Biochemist: The target is a PepSY domain-containing protein from Rhodobacterales, with this sequence: MKPLIPVLVLALGPVGPALAQDAARPLSAIIADLEAQGYRIADIDVDRASIDVDATAPDGRRVDLRVDSGSGAILAETRDD

The starting antibody Fv, numbered sequentially along each chain, is: VH: EVKLHQSGAELVNPGASVKISCKAPGYDMNFFYLEWVKQRPGHGLEWIGEIFHLLGKTNYNEKFKDKATFTADTSSNTAYMQLSSLTSDDSAVYYCAKDDIRYWGQGTTVTVSS VL: DIELTQSPSSMYASLGERVTITCKASQDIFDNLNWFQQKPGKSPKTLIYHADKLMDGVPSRFSGSGSGQDYSLIISSLEFEDMGIYYCLQGFKLPFTFGGGTKLELK

In silico complex, binder last:
């Protein structure tokens, strides 16, 4: 007498992670991630929707980064003259 | 233009402490590494260390890790270096600097009396 | 630590002369080299940053060159106000380190 276990994959199981729509990341976290990628920060200028960062890139070049103020994604990297 | 402004000259007794301030008008002290440099005749220039206040990050030259302490005060937008247990070897001109020591403060002379 | 060796330690030069000061690093510093001038009783004044970039307000007779471990400061035509001590500084790896200086005096 061995009942087969019914498939009780109730909708309880997969709470899809509501990949929580994270609020905008703190500035300190965004900058820490840039340094973790090998950039050395020289200056930060916070603007409305973006963060402008003067840095030394991992390869030693001076660069200007435009960084998304919400996600911290690098939107552009240009050589600093 | 970057202008770094430091506190005035100090005459101090051996064994005391001194605190040197640095301001960068027009710049948020949270947003860059502030460097500290020692200059003494006959000993050249020595990097003491740096602070990046936004990240709570300090890096000290091993030679100075028991001598210097860096802080910053966001409300006054001012960085500080404290030198402790002063001896005659601490008599020097101390500079703050910005942008990997591209811009220099005017210097603060510390004289430790004998 | 990265050592910076400046040459010469001192020199005499005449007005209008081309002056070259060298700085050799103990390892590659990837152009992270500054040159600064210091006059007696004054704070340092950066002339060149990142090996070859001229600071605003610095006369065009000053230039920097080099790469890797070998860097030079050049004054194309010496002026009287150029007397003083010149230092190199590497900003590549902590601790940041300085050259021993080059004292430039009028002949």
């Amino acid at each position: 007498m061995k009942p087969l276990i019914p498939v009780l994959v109730l909708a309880l199981g997969p709470v899809g992670p509501a990949l929580a729509q994270d609020a905008a990341r703190p500035l300190s976290a965004i900058i820490a991630d840039l340094e973790a990628q090998g950039y050395r920060i020289a200056d930060i200028d916070v603007d409305r929707a973006s963060i402008d960062v003067d840095a030394t890139a991992p390869d030693g070049r001076r660069v200007d980064l435009r960084v998304d103020s919400g996600s911290g994604a690098i939107l552009a990297e240009t050589r600093d003259d | 233009e970057v202008k770094l402004h430091q506190s005035g000259a100090e005459l101090v007794n051996p064994g005391a402490s001194v605190k040197i301030s640095c301001k960068a008008p027009g710049y948020d002290m949270n947003f860059f590494y502030l460097e500290w440099v020692k200059q003494r005749p006959g000993h050249g220039l020595e990097w003491i260390g740096e602070i990046f206040h936004l990240l709570g990050k300090t890096n000290y030259n091993e030679k100075f890790k028991d001598k210097a302490t860096f802080t910053a005060d966001t409300s006054s937008n001012t960085a500080y270096m404290q030198l402790s247990s002063l001896t005659s070897d601490d008599s020097a001109v101390y500079y703050c600097a910005k942008d990997d020591i591209r811009y220099w403060g005017q210097g603060t002379t510390v004289t430790v009396s004998s | 630590d990265i050592e910076l060796t400046q040459s010469p330690s001192s020199m005499y030069a005449s007005l209008g002369e081309r002056v070259t000061i060298t700085c050799k690093a103990s390892q590659d510093i990837f152009d992270n080299l500054n040159w600064f001038q210091q006059k007696p009783g004054k704070s340092p004044k950066t002339l060149i940053y990142h090996a070859d970039k001229l600071m605003d307000g610095v006369p065009s007779r000053f230039s920097g060159s080099g790469s890797g471990q070998d860097y030079s400061l050049i004054i194309s035509s010496l002026e009287f106000e150029d007397m003083g001590i010149y230092y190199c500084l590497q900003g590549f790896k902590l601790p940041f380190t300085f050259g021993g200086g080059t004292k430039l005096e009028l002949k």

Structural biologist: All the structures and binding outcomes here are computed rather than measured.

Biochemist: Heavy-chain L54V+L55A: keep or toss, binding-wise?

Structural biologist: Toss; predicted binding is far worse. These CDR-H2 leucines cover a target helix, with position 54 against L27, S28 and I31, and position 55 against S28, I31, A32 and E35. The mutant cannot be placed reliably on the target. Shortening both side chains probably leaves too little hydrophobic cover, though their effects cannot be separated.

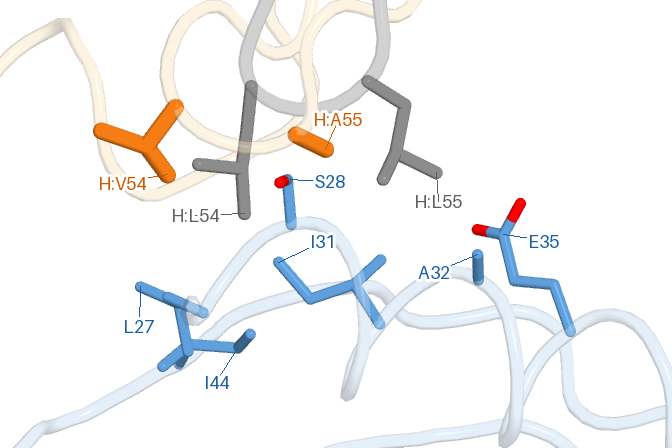
Heavy-chain L54V+L55A near target L27, S28, I31, A32 and E35, with old side chains gray, new ones orange and target residues blue. Throughout, dashed lines are the polar contacts of just the one model drawn; the discussion ignores those that don't recur across predictions.

Biochemist: Would heavy-chain D99S be considered an affinity-maturing change?

Structural biologist: No, predicted affinity stays about flat. The CDR-H3 aspartate only grazes target A42, whereas serine hydrogen-bonds to target D43. Heavy-chain F32 also meets D43, and heavy-chain Y33 gains contact with target I41 and a backbone hydrogen bond with A42. Why these additions bring no benefit is unclear. The starting design remains the current lead.

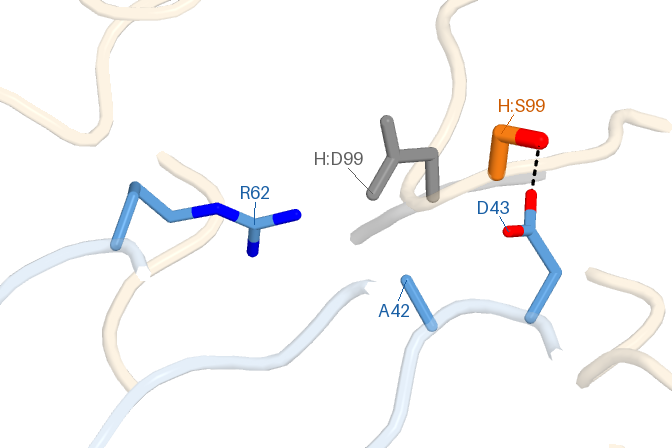
Heavy-chain D99S with target A42, D43 and R62.

Biochemist: Predict the direction in which heavy-chain F31G shifts affinity for the target.

Structural biologist: Downward; affinity likely drops a long way. The CDR-H1 phenylalanine rests on target L27, I44 and V46, a hydrophobic patch where helix meets strand. Glycine makes no lasting contact. Heavy-chain F52 also loses target I41, and heavy-chain L54 loses target L27 and I31, which suggests the ring anchors its neighbors too.

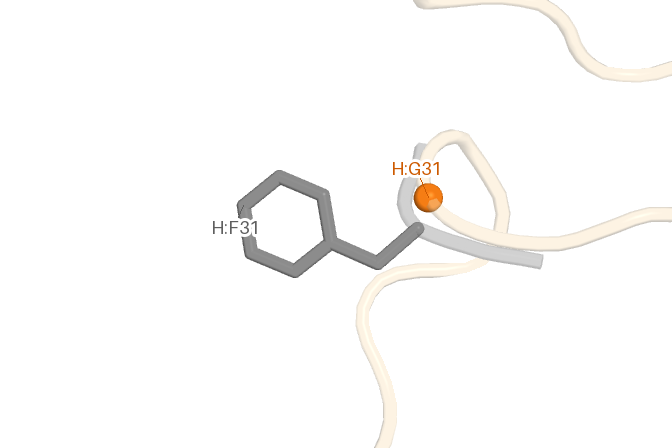
Heavy-chain F31G, with the old binder laid onto the new pose and no target residue close enough to draw.

Biochemist: Explain what heavy-chain F31Y+F32Y+L55F+D99N does to binding.

Structural biologist: It is predicted to impair binding severely, with no trustworthy bound arrangement. In the current lead, heavy-chain F31 and L55 cover hydrophobic target surface, F32 brushes target A42 and D43, and D99 brushes A42. A hydroxyl at 31 or a bulky ring at 55 could disturb the fit, but no single mutation can be blamed.

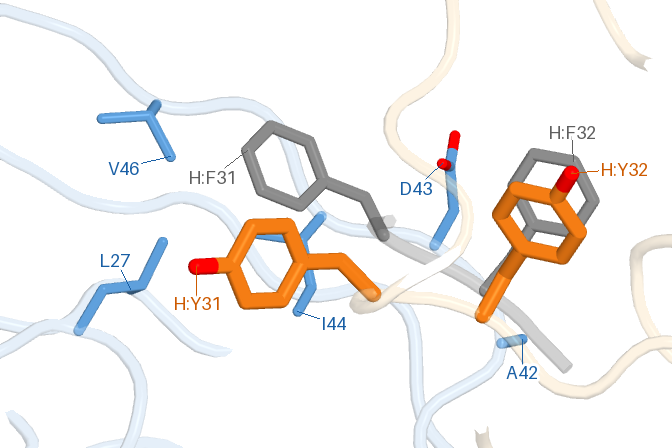
Heavy-chain F31Y and F32Y with target L27, A42, D43, I44 and V46.

Biochemist: Keep or toss heavy-chain F32M?

Structural biologist: Toss; modelled binding worsens. The phenylalanine only skims target A42 and D43, and methionine has no persistent contact. Further away, heavy-chain L54 loses target L27 and I31, and heavy-chain L55 loses target S28. The ring may support the shape of the binding loops in a way a flexible chain cannot.

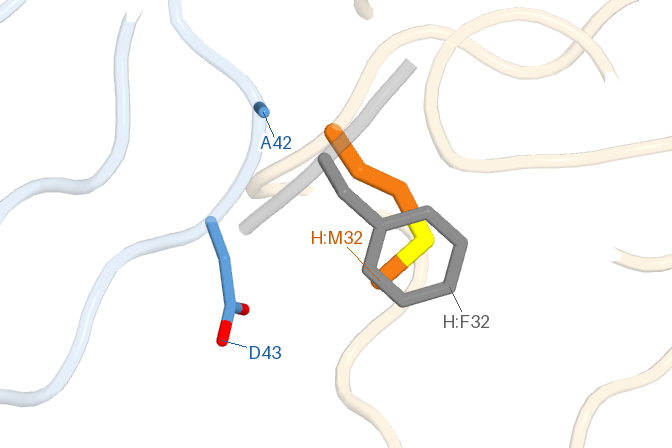
Heavy-chain F32M beside target A42 and D43.

Biochemist: Does heavy-chain L55I+D100G mature affinity?

Structural biologist: Yes, predicted affinity improves, and this becomes the current lead. Isoleucine retains leucine's contacts with target S28, I31, A32 and E35. Glycine gives up the aspartate's salt bridge to target R40, and heavy-chain F31 loses target I44, so the contacts do not explain the gain. A better fit at 55 or a freer CDR-H3 might, but neither mutation is tested alone.

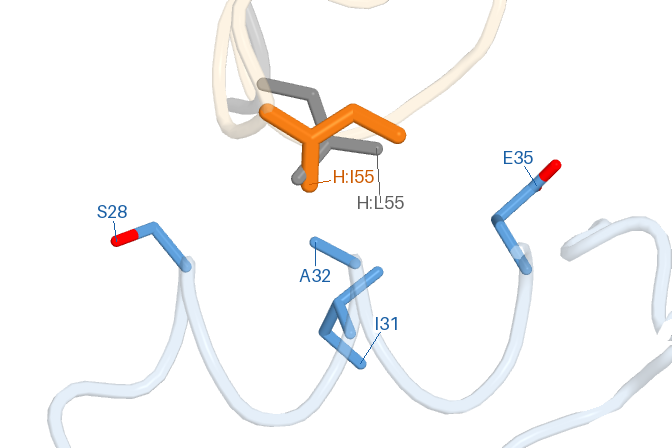
Heavy-chain L55I with target S28, I31, A32 and E35.

Biochemist: Which way does heavy-chain L54I + light-chain F92Y shift affinity?

Structural biologist: Downward; affinity likely falls, so the current lead stands. Leucine at 54 reaches target L27, S28 and I31, while isoleucine keeps only S28. Light-chain position 92, in CDR-L3, touches target G60 with either ring. The lost hydrophobic contacts make the altered branching at 54 the likelier cause.

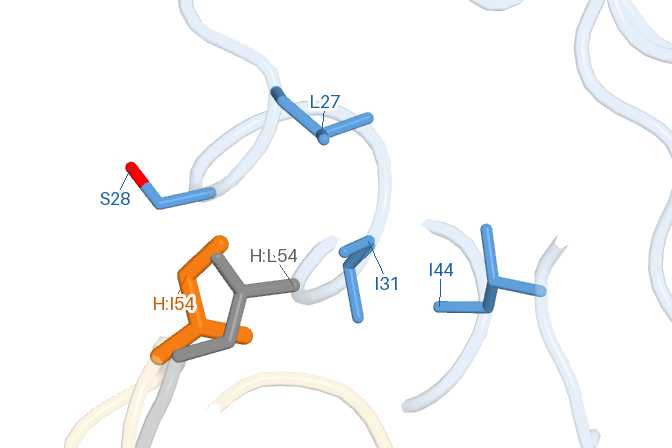
Heavy-chain L54I with target L27, S28, I31 and I44.

Biochemist: What does heavy-chain Y33K + light-chain F30H+M55E+L94I do to binding?

Structural biologist: It is predicted to enhance binding and becomes the current lead. The CDR-H1 tyrosine lies against target E35 and R40, hydrogen-bonding to E35. Lysine forms a salt bridge with that glutamate and a hydrogen bond to the target I41 backbone, although it sits near the like-charged R40. Its own backbone bonds to that of target A42, while heavy-chain F31 regains contact with target I44 and forms a backbone bond there.

In the light chain, position 30 still touches target G60, 55 stays off the target, and 94 still grazes R40. The lysine and closer pairing with the target strand are plausible causes, but the mutations arrive together.

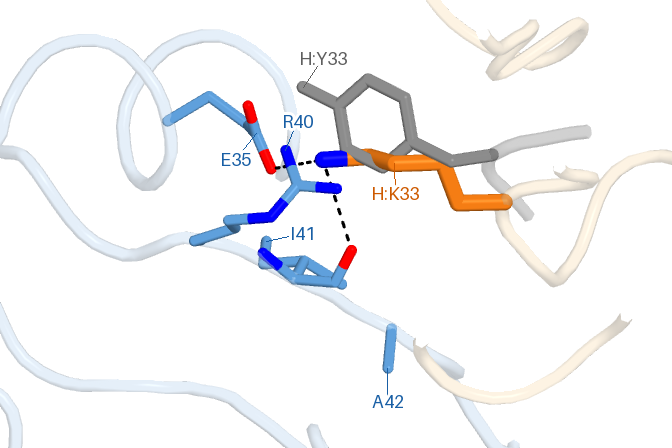
Heavy-chain Y33K with target E35, R40, I41 and A42.

Biochemist: Heavy-chain F31I+F52I: keep or toss?

Structural biologist: Toss; computed binding is much worse, and no dependable complex emerges. Heavy-chain F31 covers target L27, I44 and V46, and heavy-chain F52 covers target I31 and I41. Both rings span helix and strand. Isoleucine is hydrophobic too, so lost reach and shape probably matter, at one position or both.

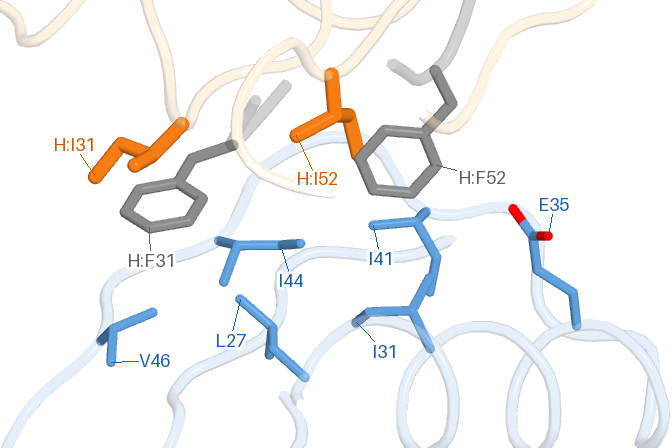
Heavy-chain F31I+F52I with target L27, I31, E35, I41, I44 and V46.

Biochemist: Would heavy-chain F32M + light-chain F92L count as affinity-maturing?

Structural biologist: No, it sharply erodes predicted affinity. Methionine loses the phenylalanine's contact with target D43, and the backbone bonds from heavy-chain F31 to target I44 and heavy-chain K33 to target A42 disappear. Light-chain position 92 still meets target G60, and light-chain N32 gains a hydrogen bond to target T56. Since F32M also hurts alone, I suspect weakened support for CDR-H1, though the leucine may contribute.

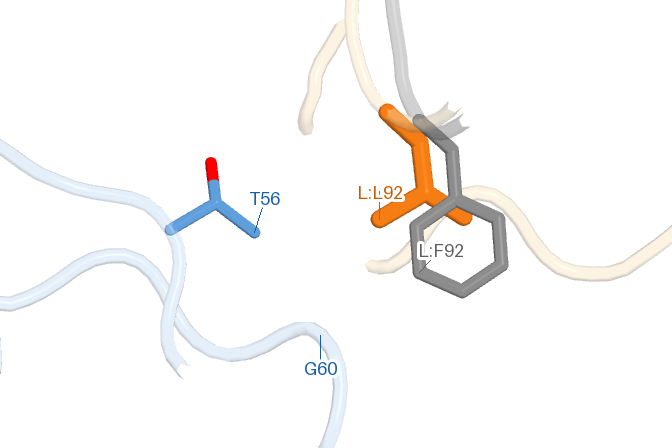
Light-chain F92L with target T56 and G60.

Biochemist: Predict how heavy-chain I55F shifts affinity.

Structural biologist: Steeply downward, by prediction. Isoleucine sits on target S28, I31 and A32. Phenylalanine leaves A32 and reaches target L27 and I44, while heavy-chain F31 and L54 lose L27, and heavy-chain F52 trades I31 for I44. Light-chain H30 and H50 pick up target D59 and the G60 backbone, respectively. The larger ring seems to displace its neighbors and shift the whole fit.

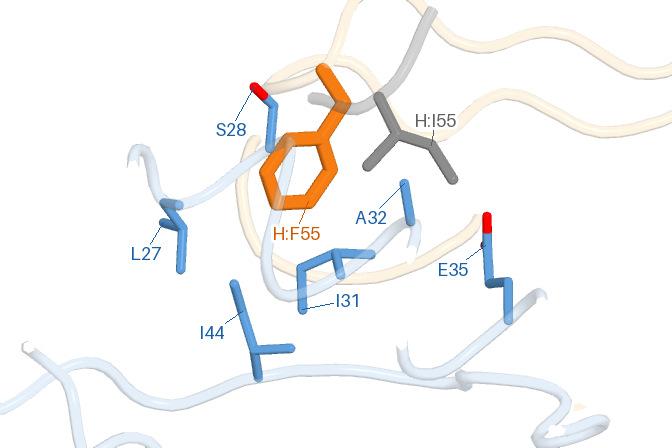
Heavy-chain I55F with target L27, S28, I31, A32, E35 and I44.

Biochemist: Explain the effect of light-chain N32D+F96K.

Structural biologist: It greatly impairs modelled binding. Light-chain position 32, in CDR-L1, swaps a hydrogen bond to the target G60 backbone for a salt bridge with target R40. At light-chain 96, the ring against R40 becomes a lysine with no stable contact. R40 gains a bond to the light-chain F92 backbone and leaves the like-charged heavy-chain K33, but loses its salt bridges to heavy-chain E35 and E50. Heavy-chain D99 also ends up near the acidic target D43. The new charges apparently move the arginine out of a site that suits it.

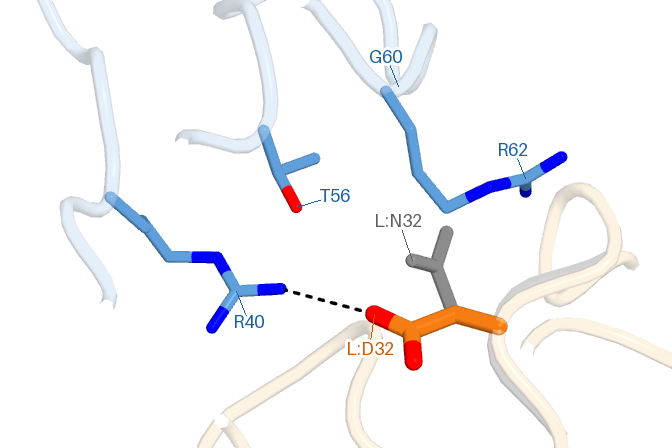
Light-chain N32D with target R40, T56, G60 and R62.

Biochemist: Keep or toss light-chain F96Y?

Structural biologist: Toss; binding is expected to worsen. Phenylalanine lies against target R40, whereas tyrosine hydrogen-bonds to it, and the salt bridge from heavy-chain E35 to R40 is lost. The hydroxyl may divert the arginine from a more valuable charged partner.

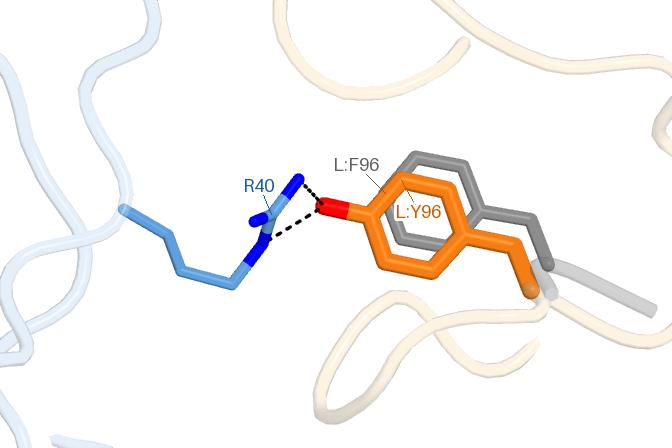
Light-chain F96Y with target R40.

Biochemist: Is heavy-chain F52I+L54R an affinity-maturing change?

Structural biologist: No, predicted affinity falls heavily, and the mutant has no convincing placement. It removes the ring over target I31 and I41 and puts a charge where leucine covers target L27, S28 and I31. Either change could spoil this largely nonpolar surface.

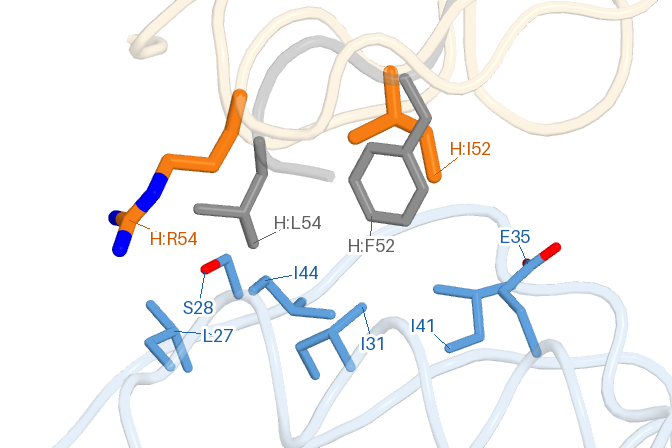
Heavy-chain F52I+L54R laid onto the earlier design's pose, with target L27, S28, I31, E35, I41 and I44.

Biochemist: In which direction does heavy-chain F52V move affinity?

Structural biologist: Downward; a large drop is likely, and the binding position becomes uncertain. Valine is probably too short to span target I31 and I41 as phenylalanine does. This mutant isolates position 52, and it agrees with the poor predictions for both mutants carrying isoleucine there.

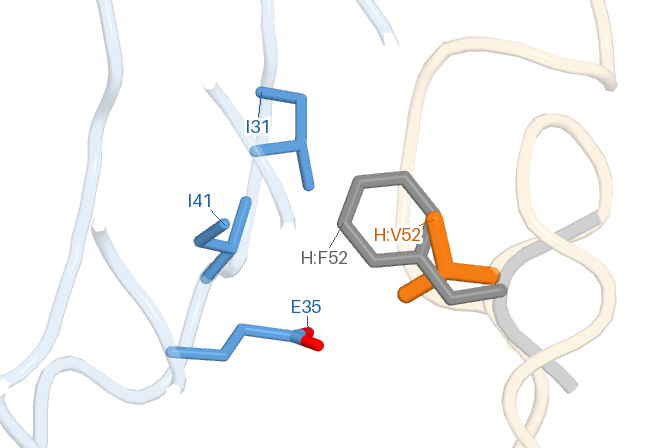
Heavy-chain F52V with target I31, E35 and I41.

Biochemist: What does heavy-chain D99S do to binding in the current lead?

Structural biologist: It enhances predicted binding and is carried forward. Again, an aspartate that grazes target A42 becomes a serine that hydrogen-bonds to target D43, and light-chain F92 now reaches target T56. A neutral donor should suit an acidic neighbor better than another acid does. Yet the same bond brings no clear gain in the starting design, so the benefit seems to depend on the mutations adopted since.

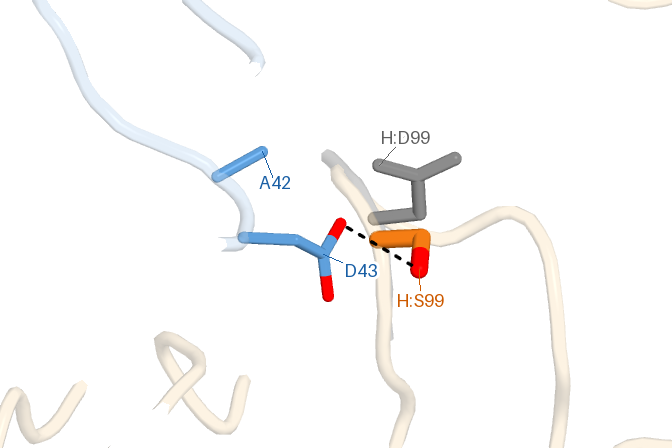
Heavy-chain D99S with target A42 and D43.

Biochemist: Light-chain G91S: keep or toss?

Structural biologist: Either; computed binding is about the same, and the current lead keeps glycine. That CDR-L3 glycine has no regular target contact, and serine only brushes target R40, probably too lightly to matter.

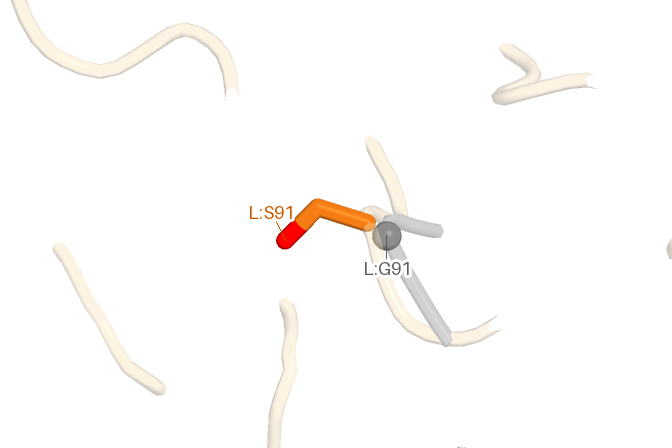
Light-chain G91S, with no target residue close enough to draw.

Biochemist: Would heavy-chain K98N+S99K mature affinity?

Structural biologist: No, it erodes predicted affinity. Asparagine at 98 gives up a salt bridge to target D43. Lysine at 99 replaces serine's hydrogen bond with salt bridges to target D43 and D54, while heavy-chain K33 loses contact with target I41. Moving the charge along CDR-H3 may strain the fit, but the contacts do not settle the cause.

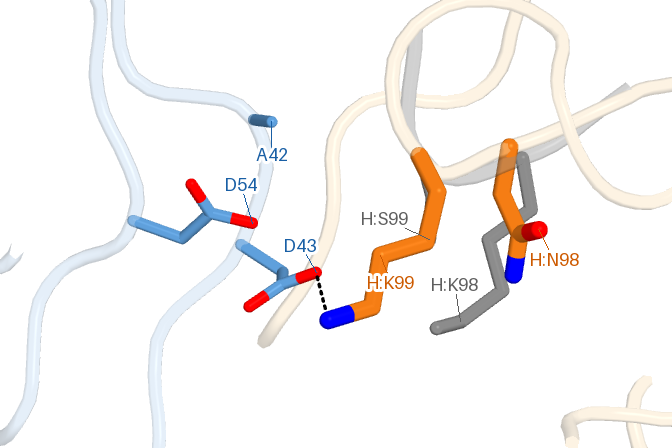
Heavy-chain K98N+S99K with target A42, D43 and D54.

Biochemist: Which design is best overall?

Structural biologist: The one carrying heavy-chain Y33K+L55I+D99S+D100G and light-chain F30H+M55E+L94I. It is predicted to bind far better than the start, with a confidently modelled interface. Its sequence is: VH: EVKLHQSGAELVNPGASVKISCKAPGYDMNFFKLEWVKQRPGHGLEWIGEIFHLIGKTNYNEKFKDKATFTADTSSNTAYMQLSSLTSDDSAVYYCAKSGIRYWGQGTTVTVSS VL: DIELTQSPSSMYASLGERVTITCKASQDIHDNLNWFQQKPGKSPKTLIYHADKLEDGVPSRFSGSGSGQDYSLIISSLEFEDMGIYYCLQGFKIPFTFGGGTKLELK

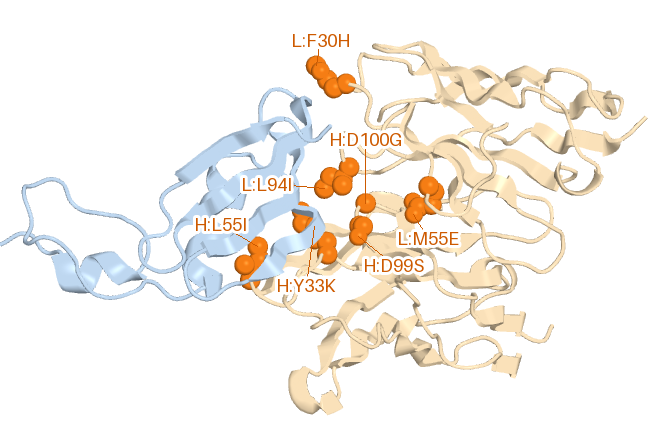
The final complex, with the target pale blue, the binder pale orange and side chains that differ from the start as orange spheres.

Biochemist: What does this target want from a binder?

Structural biologist: The predictions favor well-fitted hydrophobic cover for target L27, I31, I41, I44 and V46. That means phenylalanines at heavy-chain 31 and 52, leucine at 54, and isoleucine or leucine at 55. Heavy-chain F32 appears to support this arrangement, with backbone bonds from CDR-H1 to target A42 and I44 alongside.

Around that core, they favor complementary polar groups. Target R40 takes the acids at heavy-chain 35 and 50 and the plain ring of light-chain F96. Target E35 pairs with heavy-chain K33 and K57, and target D43 with heavy-chain K98 and the small, neutral S99. At the edge, light-chain H30 and F92 meet target G60, light-chain H50 meets R62, and light-chain K53 meets D81.

They disfavor shrinking the core rings, putting an aromatic at heavy-chain 55, or replacing heavy-chain F32 with methionine. They also disfavor new hydrogen bonds or salt bridges to target R40 that cost it its heavy-chain E35 or E50 partners.